Student: A loop glutamate, held between a lysine and an arginine of the antibody, stands out at this site. The target is a GAF domain-containing protein from Pseudomonadota, and the binder is an antibody Fv, numbered sequentially along each chain.

Target: MPTTAHSTPEAFRSFRQAFDAQGLRAALGELAMLSDYRYIGIWRFQDGRAAAAVHVDRQNPLEENAAEVPETATYCTFVRDSGQPFRTADSQADPRLGTHPARDVVRTYCGVPLMDSEGAVLGTLCHYDLEPRDPEQINVELMLMVSSFISLNGHLPHYPAA

Starting design: VH: EVQLVQSGAEVKKPGASVKVSCKASGYNIRDYPLHWVRQAPGQGLEWIGGIQVAFNYTKYRRKFQGRVTMTADTSTSTVYMELSSLRSEDTAVYYCTRIGRQFFYNPLAYWGQGTLVTVSS VL: DVQVTQSPSSLSASVGDRVTITCRSSQSVRNIFGNNKLSWYLHKPGKAPQLLIYGASNRASGVPDRFSGSGSGTDFTLTISSLQPEDFATYYCLQTMSKERTFGQGTKVEIK

How does the interface look?

Tutor: All the structures and every gain or loss in binding are computed predictions, unchecked by experiment. Your glutamate is target E63, which forms salt bridges with light-chain K37 and R101. Beside it, target L62 nestles against heavy-chain P33, H35 and Y57. The heavy chain also reaches a target helix carrying Q22, R25 and A26.

Student: What does heavy-chain R30N do?

Tutor: It is predicted to be advantageous and becomes the running best. In CDR-H1, the arginine simply rests against target Q22. Asparagine keeps that contact and hydrogen-bonds to both the side chain and backbone of Q22, while heavy-chain N28 also gains a bond to that backbone. A short amide seems well matched to this end of the helix.

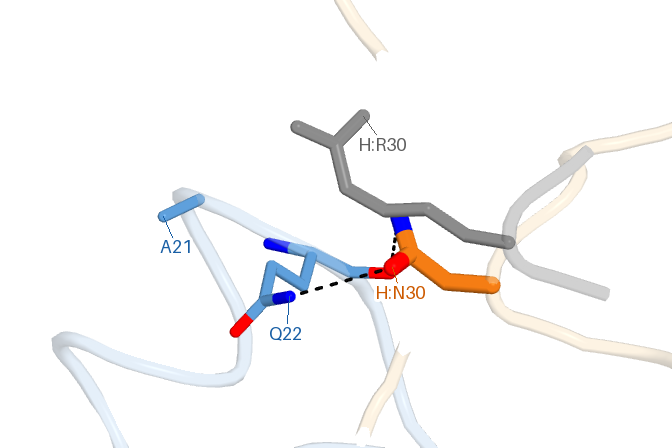
Heavy-chain R30N beside target A21 and Q22, with the old side chain gray, the new one orange and target residues blue. Only one of the repeated predictions is pictured each time, with dashes for its possible hydrogen bonds; a bond that most other predictions lack is treated as absent in the text.

Student: With that in place, how does heavy-chain Y57L/Q102I fare?

Tutor: It ranks far lower. Heavy-chain Y57 in CDR-H2 lies against target P61 and L62, whereas Q102 in CDR-H3 only grazes target A161 and A162. The mutant cannot be placed reliably, so its contacts are unknown. Losing the broad aromatic face is a plausible cost, but the swaps are not separated.

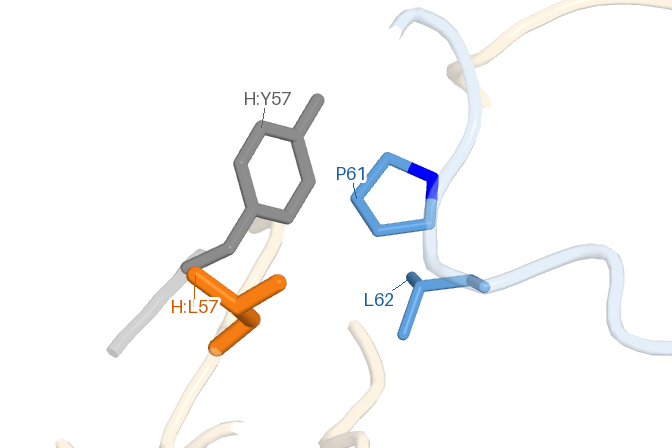
Heavy-chain Y57L with target P61 and L62.

Student: And heavy-chain D31W/F55E?

Tutor: This mutant is much less likely to bind, by the model. Heavy-chain D31 bonds through its backbone to target R25, and heavy-chain F55 covers target R25, G29, V56 and P61. No dependable structure emerges. A carboxylate may be costly on that largely nonpolar patch, and tryptophan could crowd the helix.

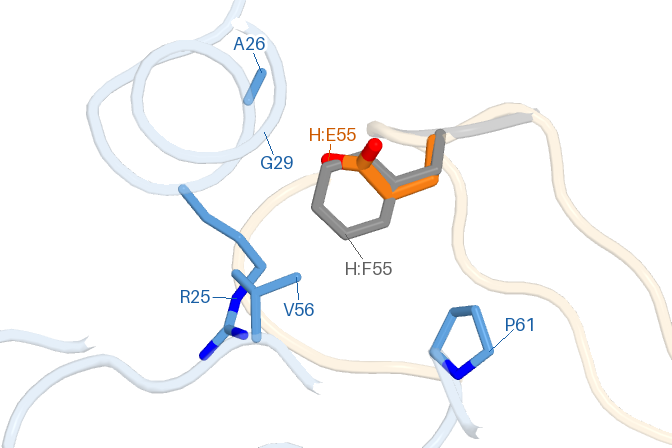
Heavy-chain F55E laid onto the earlier design's pose, among target R25, G29, V56 and P61.

Student: What about heavy-chain A54I/Q102G?

Tutor: It comes out behind in the prediction. Heavy-chain A54 in CDR-H2 sits against target A26, where a branched side chain may not fit. Glycine could also loosen CDR-H3, although the glutamine it replaces hardly meets the target. With the mutant's placement uncertain, both ideas are inferences.

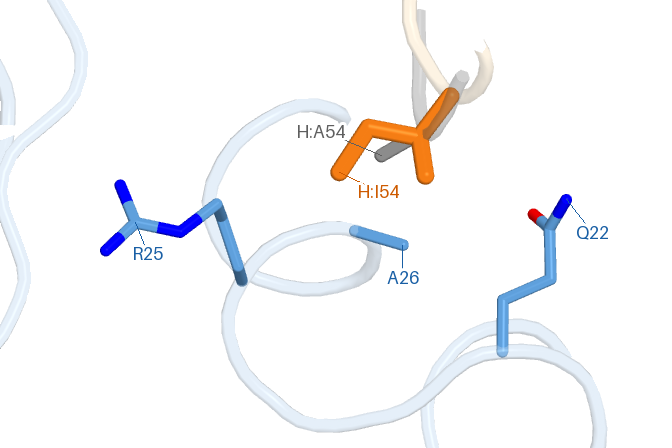
Heavy-chain A54I near target Q22, R25 and A26.

Student: How does heavy-chain I99E do?

Tutor: The swap is predicted to be severely damaging. In the running best, this CDR-H3 isoleucine only brushes target L62, and the mutant has no trustworthy pose, so contacts alone don't explain it. Possibly a negative charge is unwelcome so near target E63 and E64.

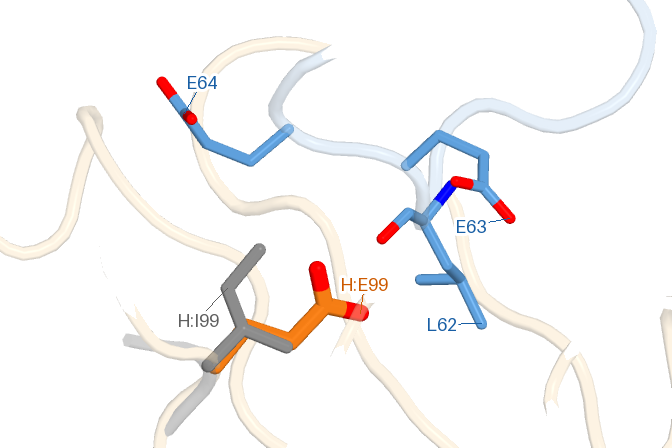
Heavy-chain I99E overlaid on the earlier design's pose, with target L62, E63 and E64.

Student: What happens with heavy-chain N30R/N106S?

Tutor: It ranks lower. The first swap removes the asparagine that bonds to target Q22. The second shortens a CDR-H3 residue that bonds to target E63 and the backbone of E64. The new contacts are unresolved, but arginine already trails asparagine at heavy-chain position 30, so serine need not be to blame.

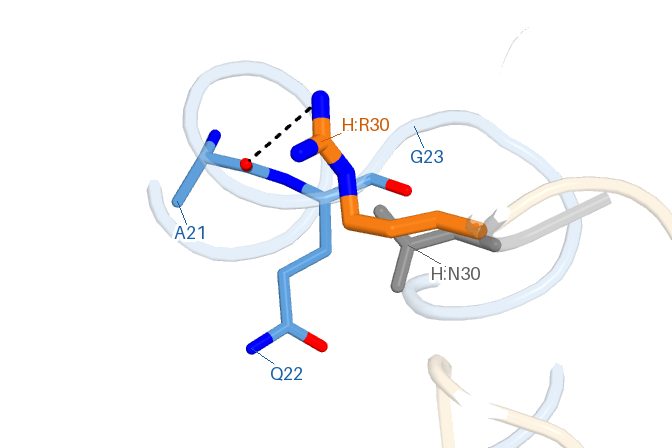
Heavy-chain N30R beside target A21, Q22 and G23.

Student: And heavy-chain P33L/I99N?

Tutor: That pair falls far behind in the prediction. Both original residues meet target L62, the CDR-H1 proline closely and the isoleucine faintly. The model settles on no clear arrangement. Leucine may crowd the target loop, or asparagine may be too polar for its surroundings.

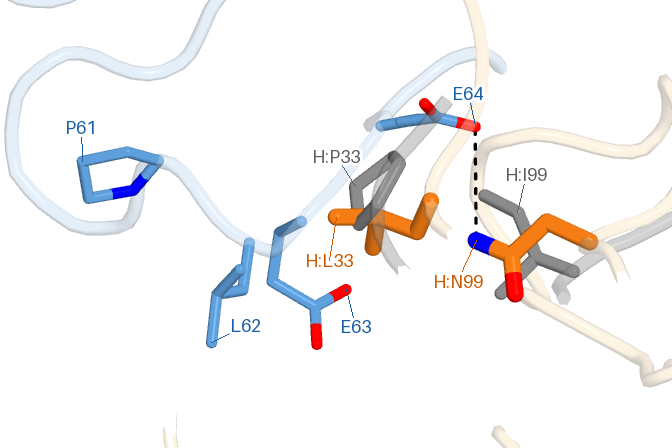
Heavy-chain P33L/I99N with target P61 through E64.

Student: Where does heavy-chain D31W/P33F land?

Tutor: Far lower in the ranking. Large rings replace the CDR-H1 residues that bond to target R25 and lean on target L62. I suspect there is too little room, though there is no reliable complex to show it.

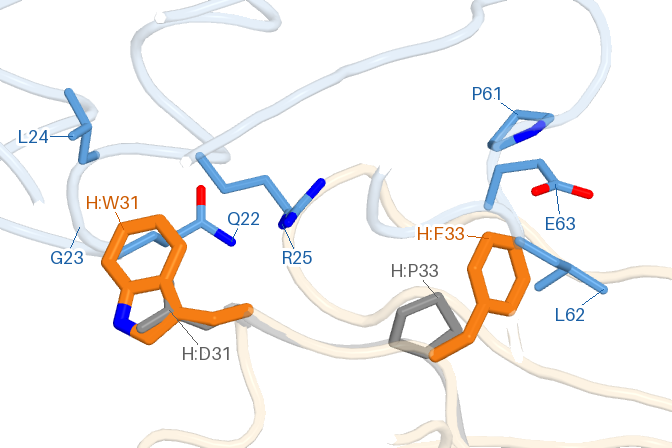
Heavy-chain D31W/P33F laid onto the earlier design's pose, near target Q22 through R25 and P61 through E63.

Student: What of heavy-chain N30Q with light-chain R101I?

Tutor: By the model, binding is far less likely. Glutamine lengthens the amide that bonds to target Q22, perhaps spoiling its geometry. Isoleucine in CDR-L3 cannot reproduce the arginine's salt bridge to target E63. Either could matter, and how this mutant sits is unclear.

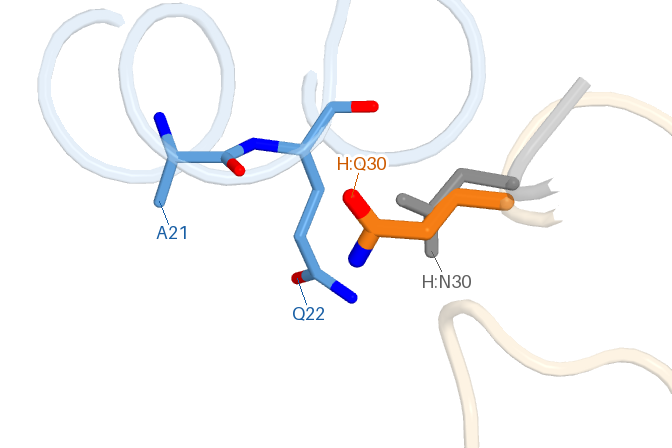
Heavy-chain N30Q set on the earlier design's pose, beside target A21 and Q22.

Student: And heavy-chain Y57L with light-chain R101Y?

Tutor: The combination is predicted to be very damaging. It removes both the ring against target P61 and L62 and a positive partner for target E63. No convincing pose results, but weakened support for these neighboring loop residues is a reasonable explanation.

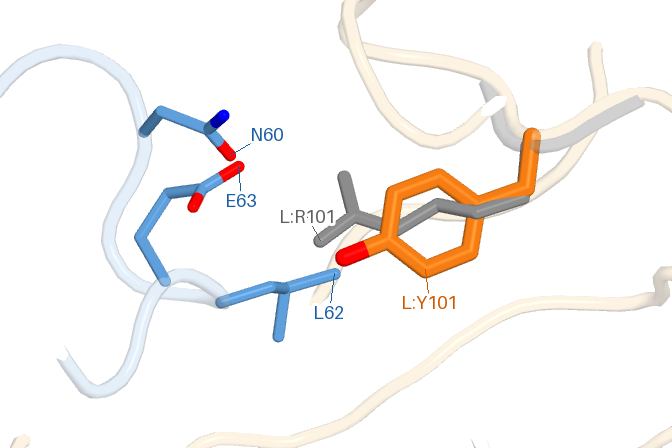
Light-chain R101Y overlaid on the earlier design's pose, with target N60, L62 and E63.

Student: How about heavy-chain P33A with light-chain N35E?

Tutor: It comes out far ahead in the prediction, and both swaps join heavy-chain R30N in the running best. Alanine still touches target L62, and its backbone now hydrogen-bonds to target E64, plausibly because it has the amide hydrogen that proline lacks. Heavy-chain Q52 also gains a bond to E64.

In CDR-L1, the asparagine only skims target A66 and A67, while glutamate settles against A67. Heavy-chain F104 loses contact with target A51, and light-chain F33 with target A66. The bonds to E64 are an attractive explanation, but neither swap is tested alone.

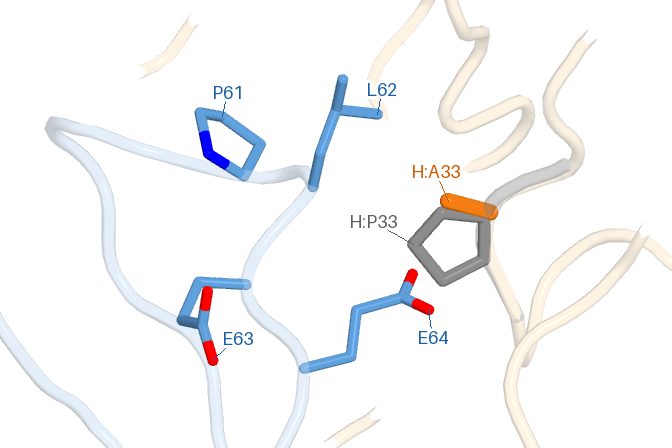
Heavy-chain P33A with target P61, L62, E63 and E64.

Student: From there, what does heavy-chain F55L/N106V do?

Tutor: It ranks higher and becomes the running best. Leucine keeps the phenylalanine's contact with target V56 but gives up R25 and G29. Valine trades the asparagine's hydrogen bond to target E63 for packing against N65. Light-chain F33 picks up target A66 and V69, while heavy-chain N28 and N30 lose their bonds to the target Q22 backbone. The antibody may sit better against the loop, though such mixed changes don't clearly explain the gain.

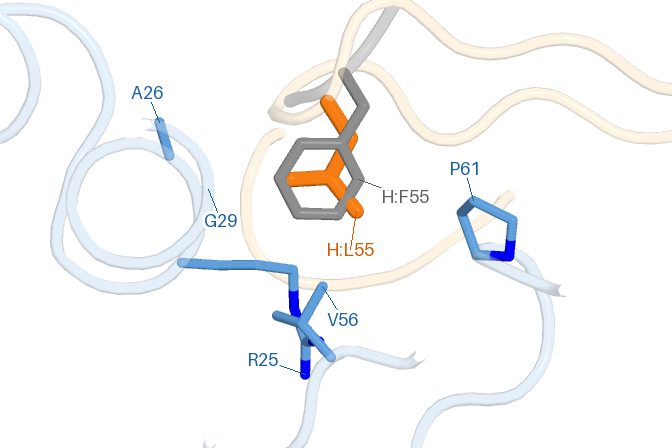
Heavy-chain F55L among target R25, A26, G29, V56 and P61.

Student: What about heavy-chain L55F with light-chain K99P?

Tutor: This mutant is much less likely to bind, by the model. Phenylalanine spreads beyond target V56 to R25, G29 and P61. In CDR-L3, proline stays against target N60 but loses the lysine's hydrogen bond to the target Q59 backbone, and it may distort its own loop. Heavy-chain D31 and A54 also let go of target R25. Gains elsewhere, including a salt bridge from light-chain R101 to target E63, apparently don't compensate.

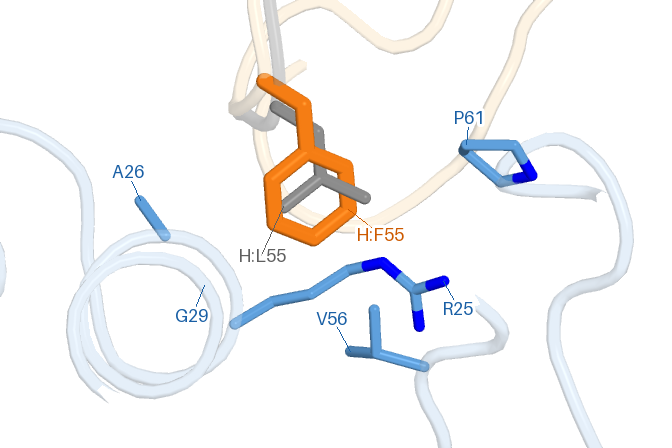
Heavy-chain L55F with target R25, G29, V56 and P61.

Student: And heavy-chain L55F alone?

Tutor: It ranks lower, though less severely. The ring again covers more of the target, and light-chain R101 regains its salt bridge, but heavy-chain A54 loses target R25. Leucine is therefore favored in this background, perhaps because it lets its neighbor approach the helix. A longer list of contacts need not mean a better design. The comparison also suggests that light-chain K99P adds to the previous mutant's loss.

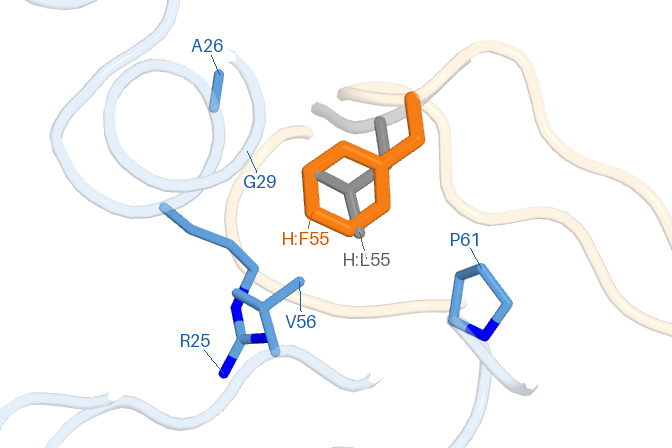
Heavy-chain L55F facing target R25, A26, G29, V56 and P61.

Student: How does heavy-chain L55F/Y105P compare with the running best?

Tutor: It comes out behind in the prediction. Phenylalanine makes the same wider contacts. The CDR-H3 tyrosine only just reaches target N65, and proline has no consistent target contact. Since L55F alone gives a similar outcome, there is no clear effect to assign to proline.

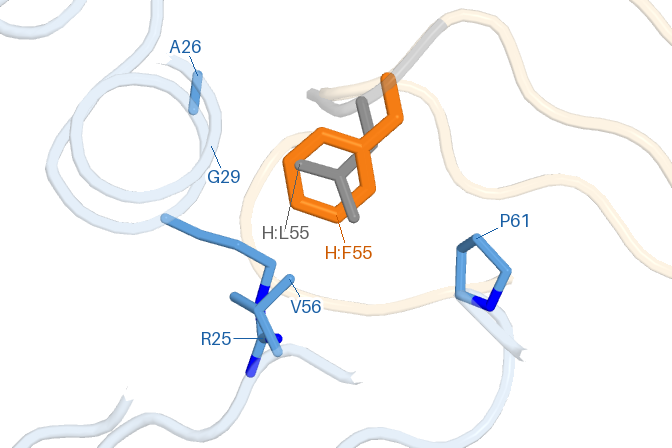
Heavy-chain L55F beside target R25, G29, V56 and P61.

Student: What happens with heavy-chain R101M and light-chain K37Y?

Tutor: Together they are predicted to be highly damaging. This arginine, in CDR-H3, hydrogen-bonds to the backbone of target strand residues A52 and A53. The CDR-L1 lysine pairs with target E63 and bonds to N65. Methionine's side chain cannot donate hydrogen bonds, and tyrosine has no positive charge. Either loss could explain the result, but the mutant's geometry remains undetermined.

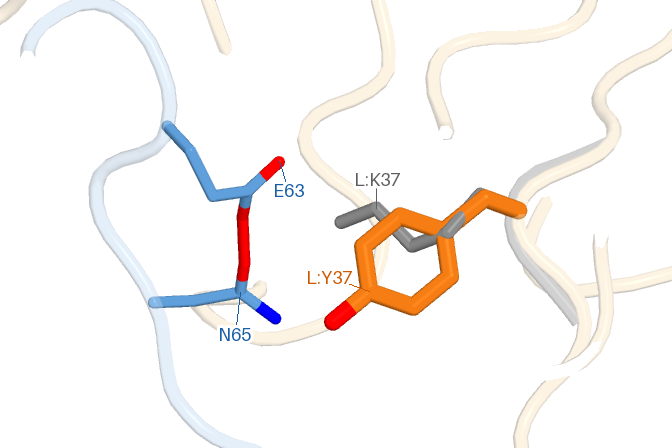
Light-chain K37Y laid onto the earlier design's pose, with target E63 and N65.

Student: Which design is best overall?

Tutor: The one carrying heavy-chain R30N/P33A/F55L/N106V and light-chain N35E. It ranks far higher than the start, and its interface is predicted with confidence.

Final design: VH: EVQLVQSGAEVKKPGASVKVSCKASGYNINDYALHWVRQAPGQGLEWIGGIQVALNYTKYRRKFQGRVTMTADTSTSTVYMELSSLRSEDTAVYYCTRIGRQFFYVPLAYWGQGTLVTVSS VL: DVQVTQSPSSLSASVGDRVTITCRSSQSVRNIFGENKLSWYLHKPGKAPQLLIYGASNRASGVPDRFSGSGSGTDFTLTISSLQPEDFATYYCLQTMSKERTFGQGTKVEIK

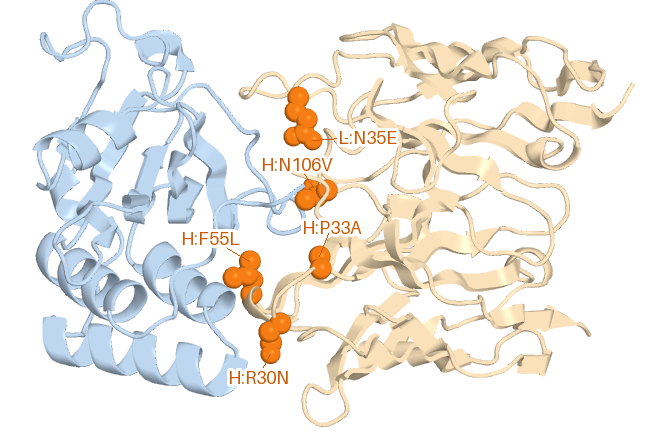
The whole final complex, with the target pale blue, the binder pale orange and side chains that differ from the start as orange spheres.

Student: So what does this target want from a binder?

Tutor: The predictions favor a close fit to the target loop from Q59 to V69. That means a positive partner for target E63 at light-chain K37, and donors to the loop's backbone at light-chain K99 and R101. Target E64 takes hydrogen bonds from heavy-chain Q52 and the backbone of a small heavy-chain A33, which is favored together with light-chain E35. Aromatic heavy-chain Y57 and F104 and light-chain F33 cover the loop's nonpolar surfaces, and heavy-chain V106 rests against target N65.

Beyond the loop, the favored design has a short amide at heavy-chain 30 for target Q22, alanine at heavy-chain 54 against the helix, leucine at heavy-chain 55 for target V56, and arginine at heavy-chain 101 for the strand backbone.

Single swaps argue against glutamate at heavy-chain 99, arginine at 30 and, in the final background, phenylalanine at 55. With less certainty, because the swaps come in pairs, the predictions also disfavor bulk at heavy-chain 31, 33 and 54, an acid at 55, losing the ring at 57, and removing the lysines and arginines that hold target E63 and the target's backbone.